The target was the UPF0102 protein A3J85_06385 from Desulfobacteraceae.

Target sequence: MPDDRKFLGREGESAALEFLQTHGFKILETNFRTRAAEIDMIAKDHETLCFIEVKTRRSIKKGLPKESVTPSKQHKIILGASFYLKKHRLLESRIRFDVIEVFEKEGRFEFNLIKNAFQAG

Starting nanobody, numbered sequentially along its chain: QVQLQESGGGLVQPGGSLRLSCAASGLTSDIVAMGWFRQAPGKEREFVAMIIWLGNFTDYADSVKGRFTISRDNGKNTVYLQMDSLKPEDTAVYYCAALLVDDDDLDSPDEQDSWGQGTQVTVSS

Modelled complex:
């Protein structure tokens, strides 16, 4: 059997993709990789180009703030976005960095989309 | 091709300040980030600071946070490293680096590093 956590991670990412599509996002690319960075999903929310981090979680503790993307991870995502924008000649695009949290509960996926979770500057 | 020219190194007493500059020339439109690395004798080159063009996002090594500040000229390809509260441990050759993305050919390596020749910083009594 494949590693259950890796399998569930892929199911979680596929479920997040479907969630975004049903909520008006147009998916442009998944698992965009450079030497320095990986961006889980790149999608458009109307006119805004979104660089989206997928976080698969088992639960959110009540009363605690949502975990933010670490500065090190933000650096990598911003650099990856710079690569994508330059490579596709989209440097003048309106952009946003989002996080989608995916929770597995009793065989179902629940989602929390955090738009504009962090900013490049 | 991008060429990088560092300047501003020198000898300074502990607690002093220096400002390094790095000017990029050539095909600078491919630059997406610039930064500084340093190498002390007998040690490996280590990251110091970086500024990413997108949003002017800055990042620093833990050992220099609060003492060093990276910045760039608005709309130009020159970056600066303001080094305050210098310590003997900051003694090193400081190298400017640029990260480039070539958007002309999707089939070849699109990520490139360009490096300066280095400038010596010595912090000593």
């Amino acid at each position: 059997m494949p590693d259950d956590r890796k399998f569930l991670g892929r199911e979680g990412e596929s479920a997040a993709l479907e969630f975004l599509q049903t909520h008006g996002f147009k998916i442009l690319e998944t698992n965009f990789r450079t030497r320095a960075a990986e961006i889980d999903m790149i999608a458009k929310d109307h006119e805004t180009l979104c660089f989206i981090e997928v976080k698969t979680r088992r639960s959110i503790k009540k009363g605690l703030p949502k975990e933010s993307v670490t500065p090190s991870k933000q650096h990598k995502i911003i650099l990856g976005a710079s690569f994508y924008l330059k490579k596709h000649r989209l440097l003048e695009s309106r952009i946003r960095f989002d996080v989608i949290e995916v929770f597995e509960k009793e065989g179902r996926f629940e989602f929390n989309l955090i738009k504009n979770a962090f900013q490049a500057g | 091709q991008v060429q990088l020219q560092e300047s501003g190194g020198g000898l300074v007493q502990p607690g002093g300040s220096l400002r390094l500059s790095c000017a990029a020339s050539g095909l600078t439109s491919d630059i997406v980030a610039m930064g500084w690395f340093r190498q002390a004798p007998g040690k490996e080159r280590e990251f110091v600071a970086m500024i990413i063009w997108l949003g002017n996002f800055t990042d620093y090594a833990d050992s220099v946070k609060g003492r060093f500040t990276i910045s760039r000229d608005n709309g130009k390809n020159t970056v600066y490293l303001q080094m305050d509260s210098l310590k003997p441990e900051d003694t090193a050759v400081y190298y400017c680096a640029a990260l480039l993305v070539d958007d002309d050919d999707l089939d070849s390596p699109d990520e490139q590093d360009s490096w300066g020749q280095g400038t010596q910083v010595t912090v000593s009594s």

All structures and binding effects described here came from computation, not from measurement.

## Design 1: Phe57Ser

Phe57, in the binder's CDR2 loop, rested against His75 and Ile78 on a target helix. When Phe57Ser was applied, predicted binding went up.

The serine still touched Ile78 and formed a hydrogen bond to His75. That histidine also gained a bond to the backbone of binder Thr58 while losing one to binder Asp59. A small polar neighbour probably suited it better than a bulky ring. This design became the template, the best so far and the base for further edits.

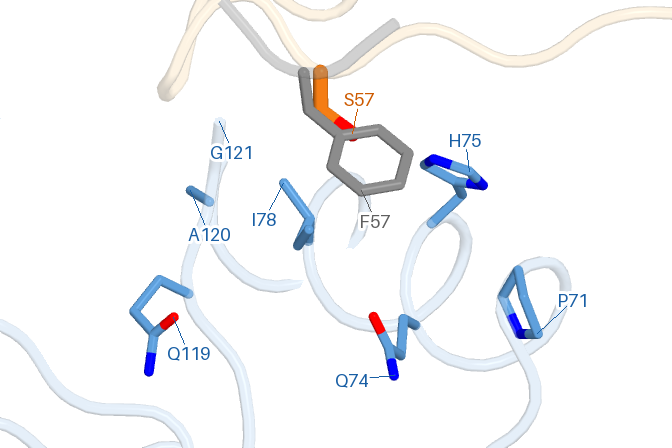
Phe57Ser, with the old side chain gray, the new one orange, and target residues including His75, Ile78 and Gly121 blue. Dashes in these pictures mark polar contacts in a single prediction; the text follows the consensus of the predictions, so the two can differ.

## Design 2: Asp59Tyr+Glu111Val

Binder Asp59, in CDR2, touched target His75. Binder Glu111, in CDR3, lay against target Thr34, Arg35 and Phe83, with a salt bridge to Arg35 and a hydrogen bond to its backbone. The modelled affinity of the Asp59Tyr+Glu111Val variant, set against the template, came out about even.

Tyr59 kept the His75 contact and hydrogen-bonded to target Ser72. Val111 retained its neighbours but could not form the salt bridge, and the bridges from binder Asp30 and Asp103 to target Lys86 and Arg89 also disappeared. Gains and losses may have cancelled. The pair was not adopted.

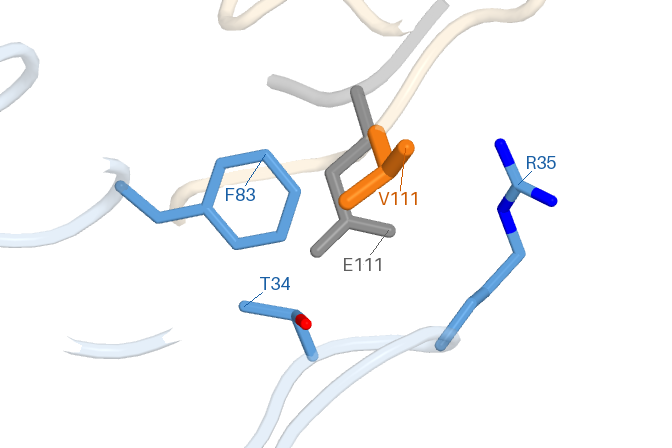
Glu111Val beside target Thr34, Arg35 and Phe83.

## Design 3: Glu111Val

The binder's Glu111, the charged partner of Arg35 in a target loop, was now replaced on its own. In this binder, Glu111Val did not appreciably alter computed binding.

Valine gave up the salt bridge and the contact with target Thr34, but stayed against Arg35 and Phe83 and bonded to Arg35 through its own backbone. The charge pair seemed dispensable, perhaps because water competes well for exposed charges. The template kept Glu111.

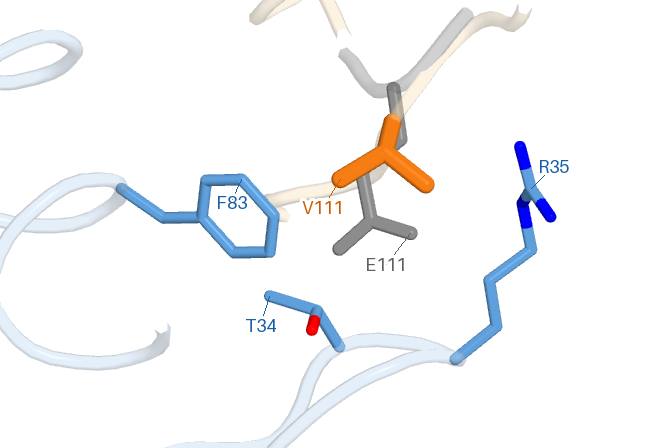
Glu111Val with target Thr34, Arg35 and Phe83.

## Design 4: Met50Asp

Met50, in the binder's CDR2, leaned on target Leu79 in the template. For Met50Asp, the model expected binding to rise.

Asp50 instead met target His75 and hydrogen-bonded to it. Binder Ile52 also settled against His75 and binder Glu111 gained a backbone bond to target Arg35, although binder Leu54 lost touch with target Leu85. A carboxylate readily accepts a hydrogen bond from a histidine ring, which plausibly outweighed the lost hydrophobic contact. Met50Asp joined Phe57Ser in the template.

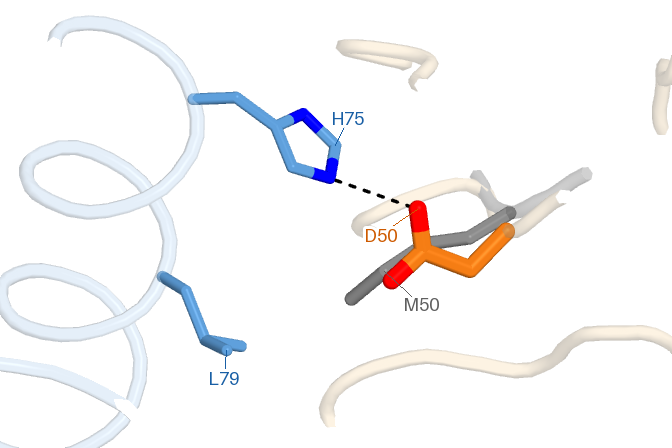
Met50Asp beside target His75 and Leu79.

## Design 5: Asp103Gln

Asp103, in the binder's CDR3, only grazed target Arg89. When Asp103Gln was introduced, the predicted verdict for binding was essentially no change.

Glutamine reached the backbone of target Lys86 with a hydrogen bond. At the edge of an interface, such a bond may merely replace one to water. The edit was left out.

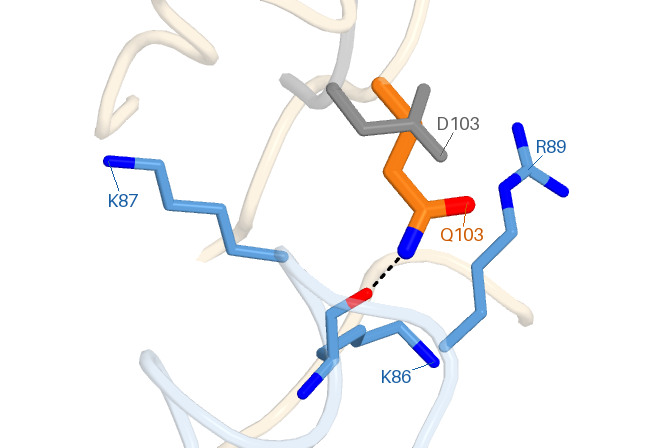
Asp103Gln near target Lys86, Lys87 and Arg89.

## Design 6: Leu54Val

Leu54, in the binder's CDR2, nestled among target Ile78, Ser82, Ile95 and Ala120. With Leu54Val applied, predicted binding went down.

Valine still met Ile78 and Ser82 but fell short of Ile95 and Ala120. New contacts from binder Asp105 and Leu106 to target Lys87 did not make up the difference. This largely hydrophobic patch apparently needed the longer reach of leucine, which stayed.

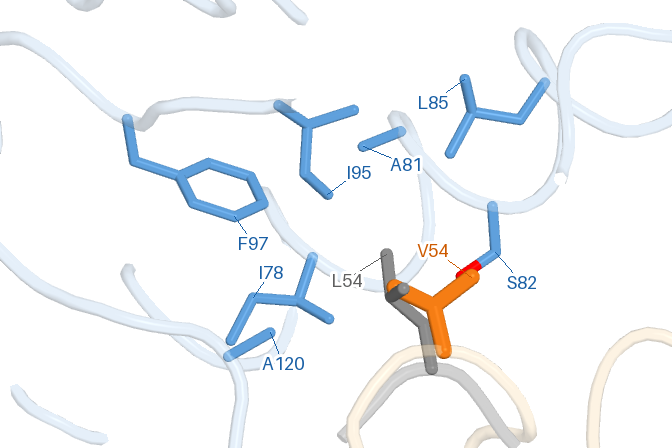
Leu54Val among target residues including Ile78, Ser82, Ile95 and Ala120.

## Design 7: Val101Leu

Val101, in the binder's CDR3, sat against Phe83 and Lys86 on the target helix. The computed affinity of the Val101Leu variant came out roughly level with the template's.

Leucine extended the contact to target Lys87, while binder Val32 slipped away from target Ser82. Exchanging one aliphatic side chain for another seemed to redistribute the packing without improving it, and the template was unchanged.

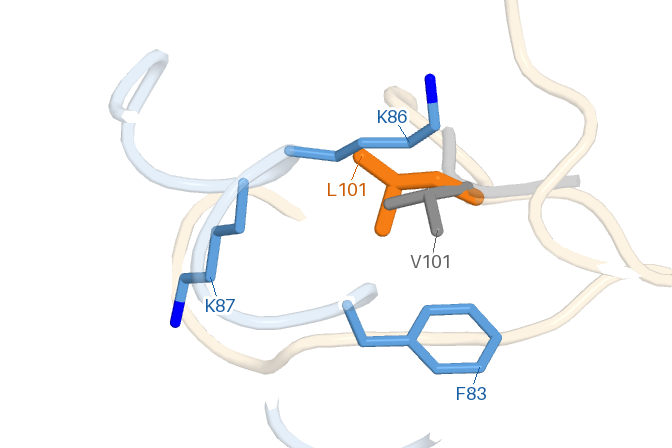
Val101Leu beside target Phe83, Lys86 and Lys87.

## Design 8: Asp59Tyr+Val101Tyr

Binder Asp59 touched target His75, and binder Val101 touched target Phe83 and Lys86. In this binder, Asp59Tyr+Val101Tyr boosted predicted binding.

Tyr59 spread over target Pro71, Ser72 and His75, and Tyr101 covered Phe83, Lys86 and Lys87. Binder Leu54 regained target Leu85, binder Ser57 moved its hydrogen bond from His75 to the backbone of target Gly121, and binder Val32 lost target Ser82. Broad rings probably fitted well against proline, phenylalanine and the carbon stems of lysines. Neither edit was tested alone, so the credit belonged to the pair, and both entered the template.

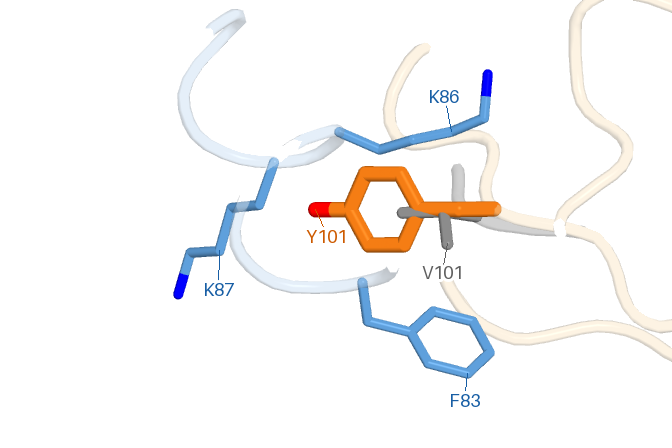
Val101Tyr beside target Phe83, Lys86 and Lys87.

## Design 9: Asp113Glu

Asp113, in the binder's CDR3, formed a salt bridge with target Arg35. For Asp113Glu, the model expected binding to hold.

Glutamate carried the same charge but made only glancing contact with Arg35. As with Glu111Val, losing a bridge to this arginine seemed to cost little, possibly because another acidic partner remained. Asp113 was retained.

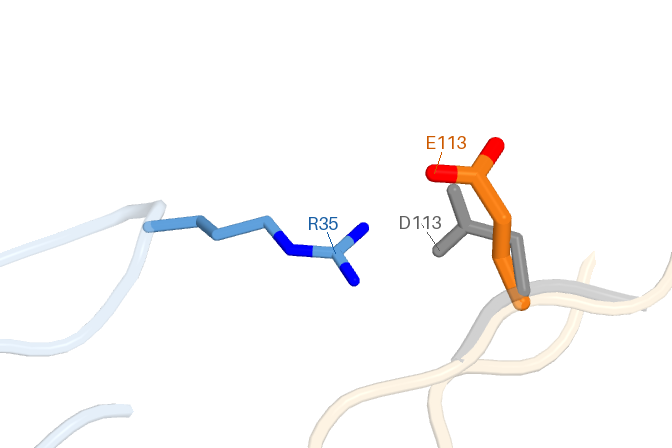
Asp113Glu near target Arg35.

## Design 10: Ile31Tyr

Ile31, in the binder's CDR1, scarcely reached target Lys86. Once Ile31Tyr was introduced, the computed verdict for binding was impairment.

Tyr31 bonded to Lys86 through its backbone, an interaction that required no ring. Binder Leu54 picked up target Ala81, but binder Tyr101 lost its contact with Lys86. The larger residue may have disturbed a useful arrangement around that lysine, and it was not kept.

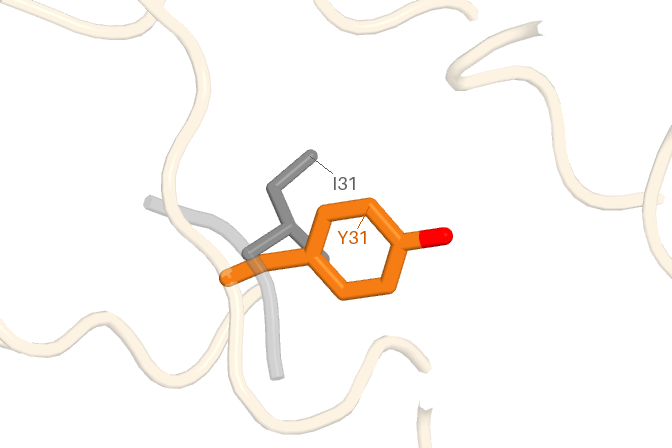
Ile31Tyr, with no target residue close enough to be drawn.

## Design 11: Tyr101Arg

The binder's Tyr101 lay across target Phe83, Lys86 and Lys87. When Tyr101Arg was applied, modelled binding dropped.

Arginine touched the same residues, and binder Leu54 added target Ala81, so the contacts alone did not explain the drop. A positive charge beside the lysines, or the loss of a ring next to Phe83, was a plausible cause. Tyr101 remained.

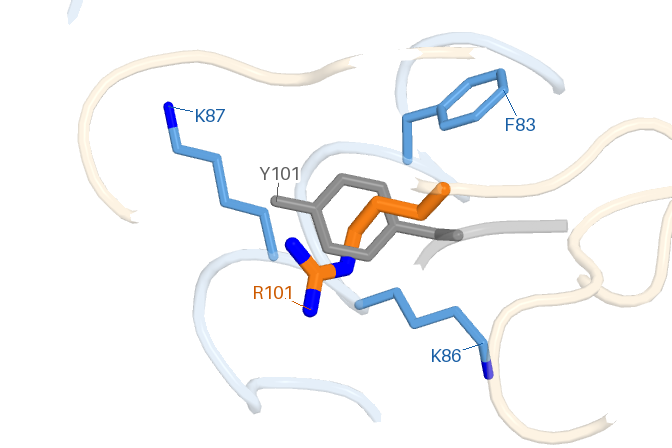
Tyr101Arg beside target Phe83, Lys86 and Lys87.

## Design 12: Asp103Ser

In the current template, binder Asp103 had no lasting contact with the target. The predicted affinity of the Asp103Ser variant came out about equal to the template's.

Serine found no stable partner either. Together with Asp103Gln, this suggested that the position contributed little, and the edit was set aside.

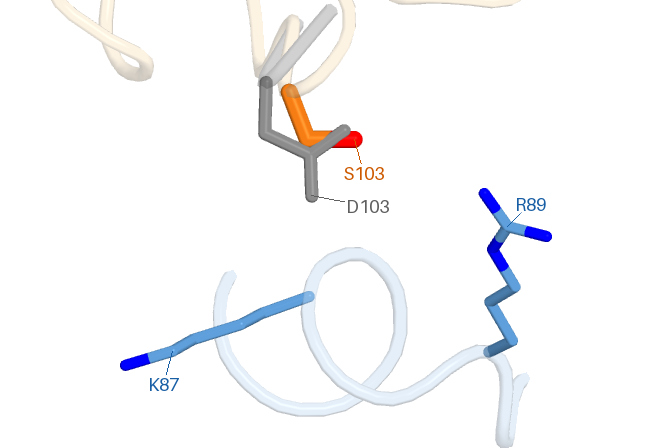
Asp103Ser with target Lys87 and Arg89.

## Design 13: Tyr101Asn

The ring of binder Tyr101, resting on target Phe83, Lys86 and Lys87, was exchanged for a short amide. In this binder, Tyr101Asn reduced computed binding.

Asparagine hydrogen-bonded to the Phe83 backbone and still touched Phe83 and Lys86, but no longer reached Lys87. Binder Glu111 gained bonds to target Thr34 and the Ala36 backbone, and binder Leu54 met target Ala81. The added polar bonds were apparently a poor substitute for broad nonpolar contact, so the template kept its tyrosine.

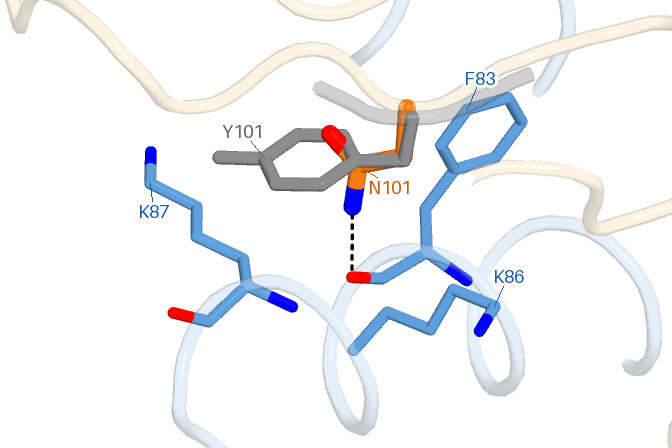
Tyr101Asn beside target Phe83, Lys86 and Lys87.

## Design 14: Ala33Pro

Ala33, in the binder's CDR1, just brushed target Leu79. For Ala33Pro, the model expected binding to fall sharply.

Proline pressed on target Leu79 and Phe83, and the binder shifted its position. Binder Ile31 gained target Lys86 and Leu91, and binder Trp53 gained target Ser82. However, binder Ser29 lost its backbone bond to Lys86, while binder Val32 and Leu99 came away from Phe83 and Leu79, respectively. Proline's rigid ring and missing backbone NH probably distorted an established fit. Ala33 stayed.

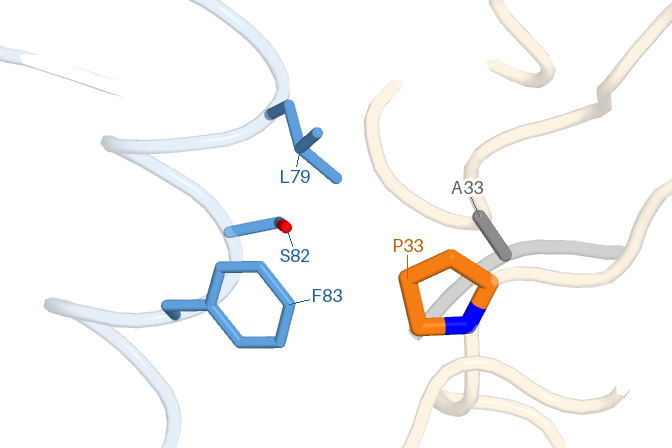
Ala33Pro near target Leu79, Ser82 and Phe83.

## Design 15: Gly55Asp

Gly55, in the binder's CDR2, made only faint contact with target Ala120 and Gly121. When Gly55Asp was introduced, the predicted verdict for binding was severe impairment.

Aspartate lay against Ala120, but neighbouring binder Leu54 lost target Ile78 and Ile95. At target Lys86, a salt bridge from binder Asp30 appeared and the bond from binder Ser29 vanished. Glycine's small size or backbone freedom may have been what let Leu54 seat properly. The edit was discarded.

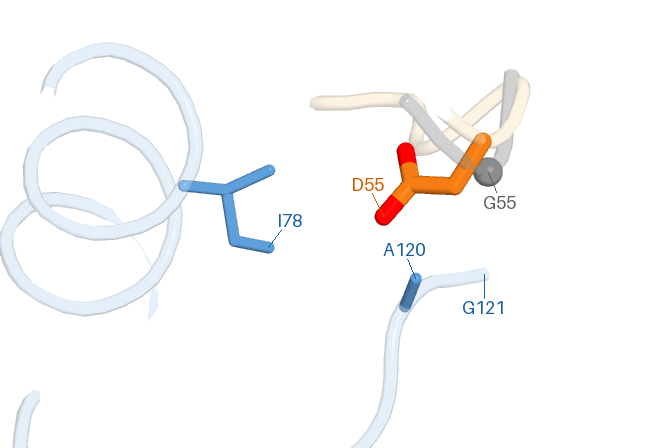
Gly55Asp near target Ile78, Ala120 and Gly121.

## Design 16: Asp30Gln

Asp30, in the binder's CDR1, was only marginally in contact with target Lys86. With Asp30Gln applied, predicted binding stayed about flat.

Glutamine was similarly detached, suggesting that the charge here mattered little. The template stood.

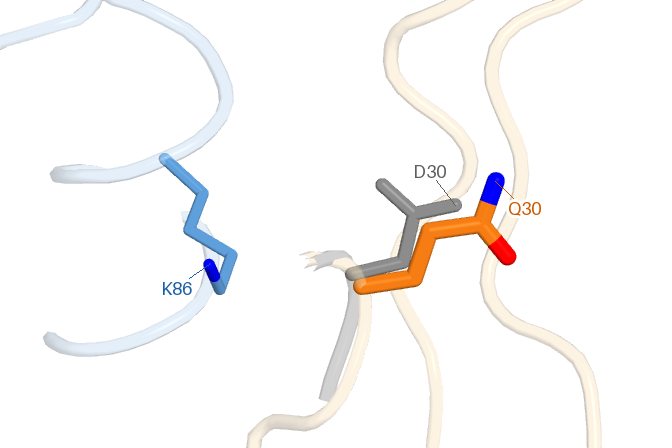
Asp30Gln near target Lys86.

## What the predictions favored

The best overall was design 8, carrying Met50Asp+Phe57Ser+Asp59Tyr+Val101Tyr. It was predicted to bind far better than the starting nanobody, and its interface was modelled with confidence.

Final sequence: QVQLQESGGGLVQPGGSLRLSCAASGLTSDIVAMGWFRQAPGKEREFVADIIWLGNSTYYADSVKGRFTISRDNGKNTVYLQMDSLKPEDTAVYYCAALLYDDDDLDSPDEQDSWGQGTQVTVSS

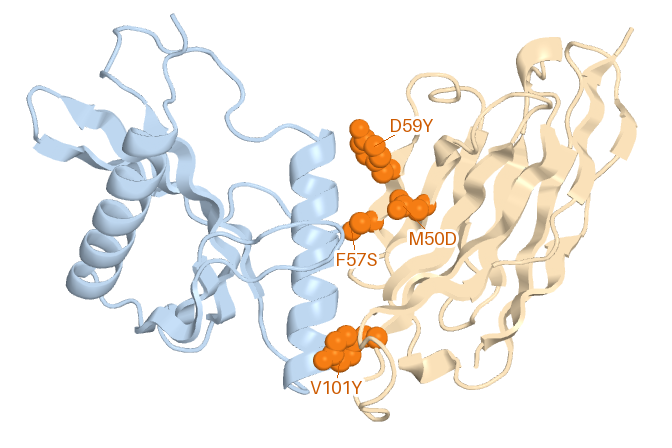
The final complex, with the target pale blue, the binder pale orange and the side chains that differ from the start as orange spheres.

The predictions favored a binder that covered the target's helical surface from Pro71 to Lys87. Near target His75, they preferred small polar residues, binder Asp50 and Ser57, to the original hydrophobic ones. Target Ile78, Leu79 and Phe83 were met by nonpolar binder residues: Val32, Ile52 and Leu99, which were never varied, and Leu54, which was long enough to reach target Ile95. Binder Tyr59 and Tyr101, favored as a pair, laid aromatic rings on either end of this surface.

At the margins, binder Ser29 bonded to target Lys86 through its backbone, and binder Glu111 and Asp113 paired with target Arg35, though either bridge alone appeared expendable. Edits at binder positions 30 and 103 made little predicted difference.

The changes to avoid in the binder were shortening Leu54, placing a positive or short polar side chain at 101, putting a bulky ring at 31 and, above all, replacing the small Ala33 with proline or Gly55 with aspartate. Each of these created new contacts somewhere, yet the predictions favored preserving the nonpolar fit along the target helix.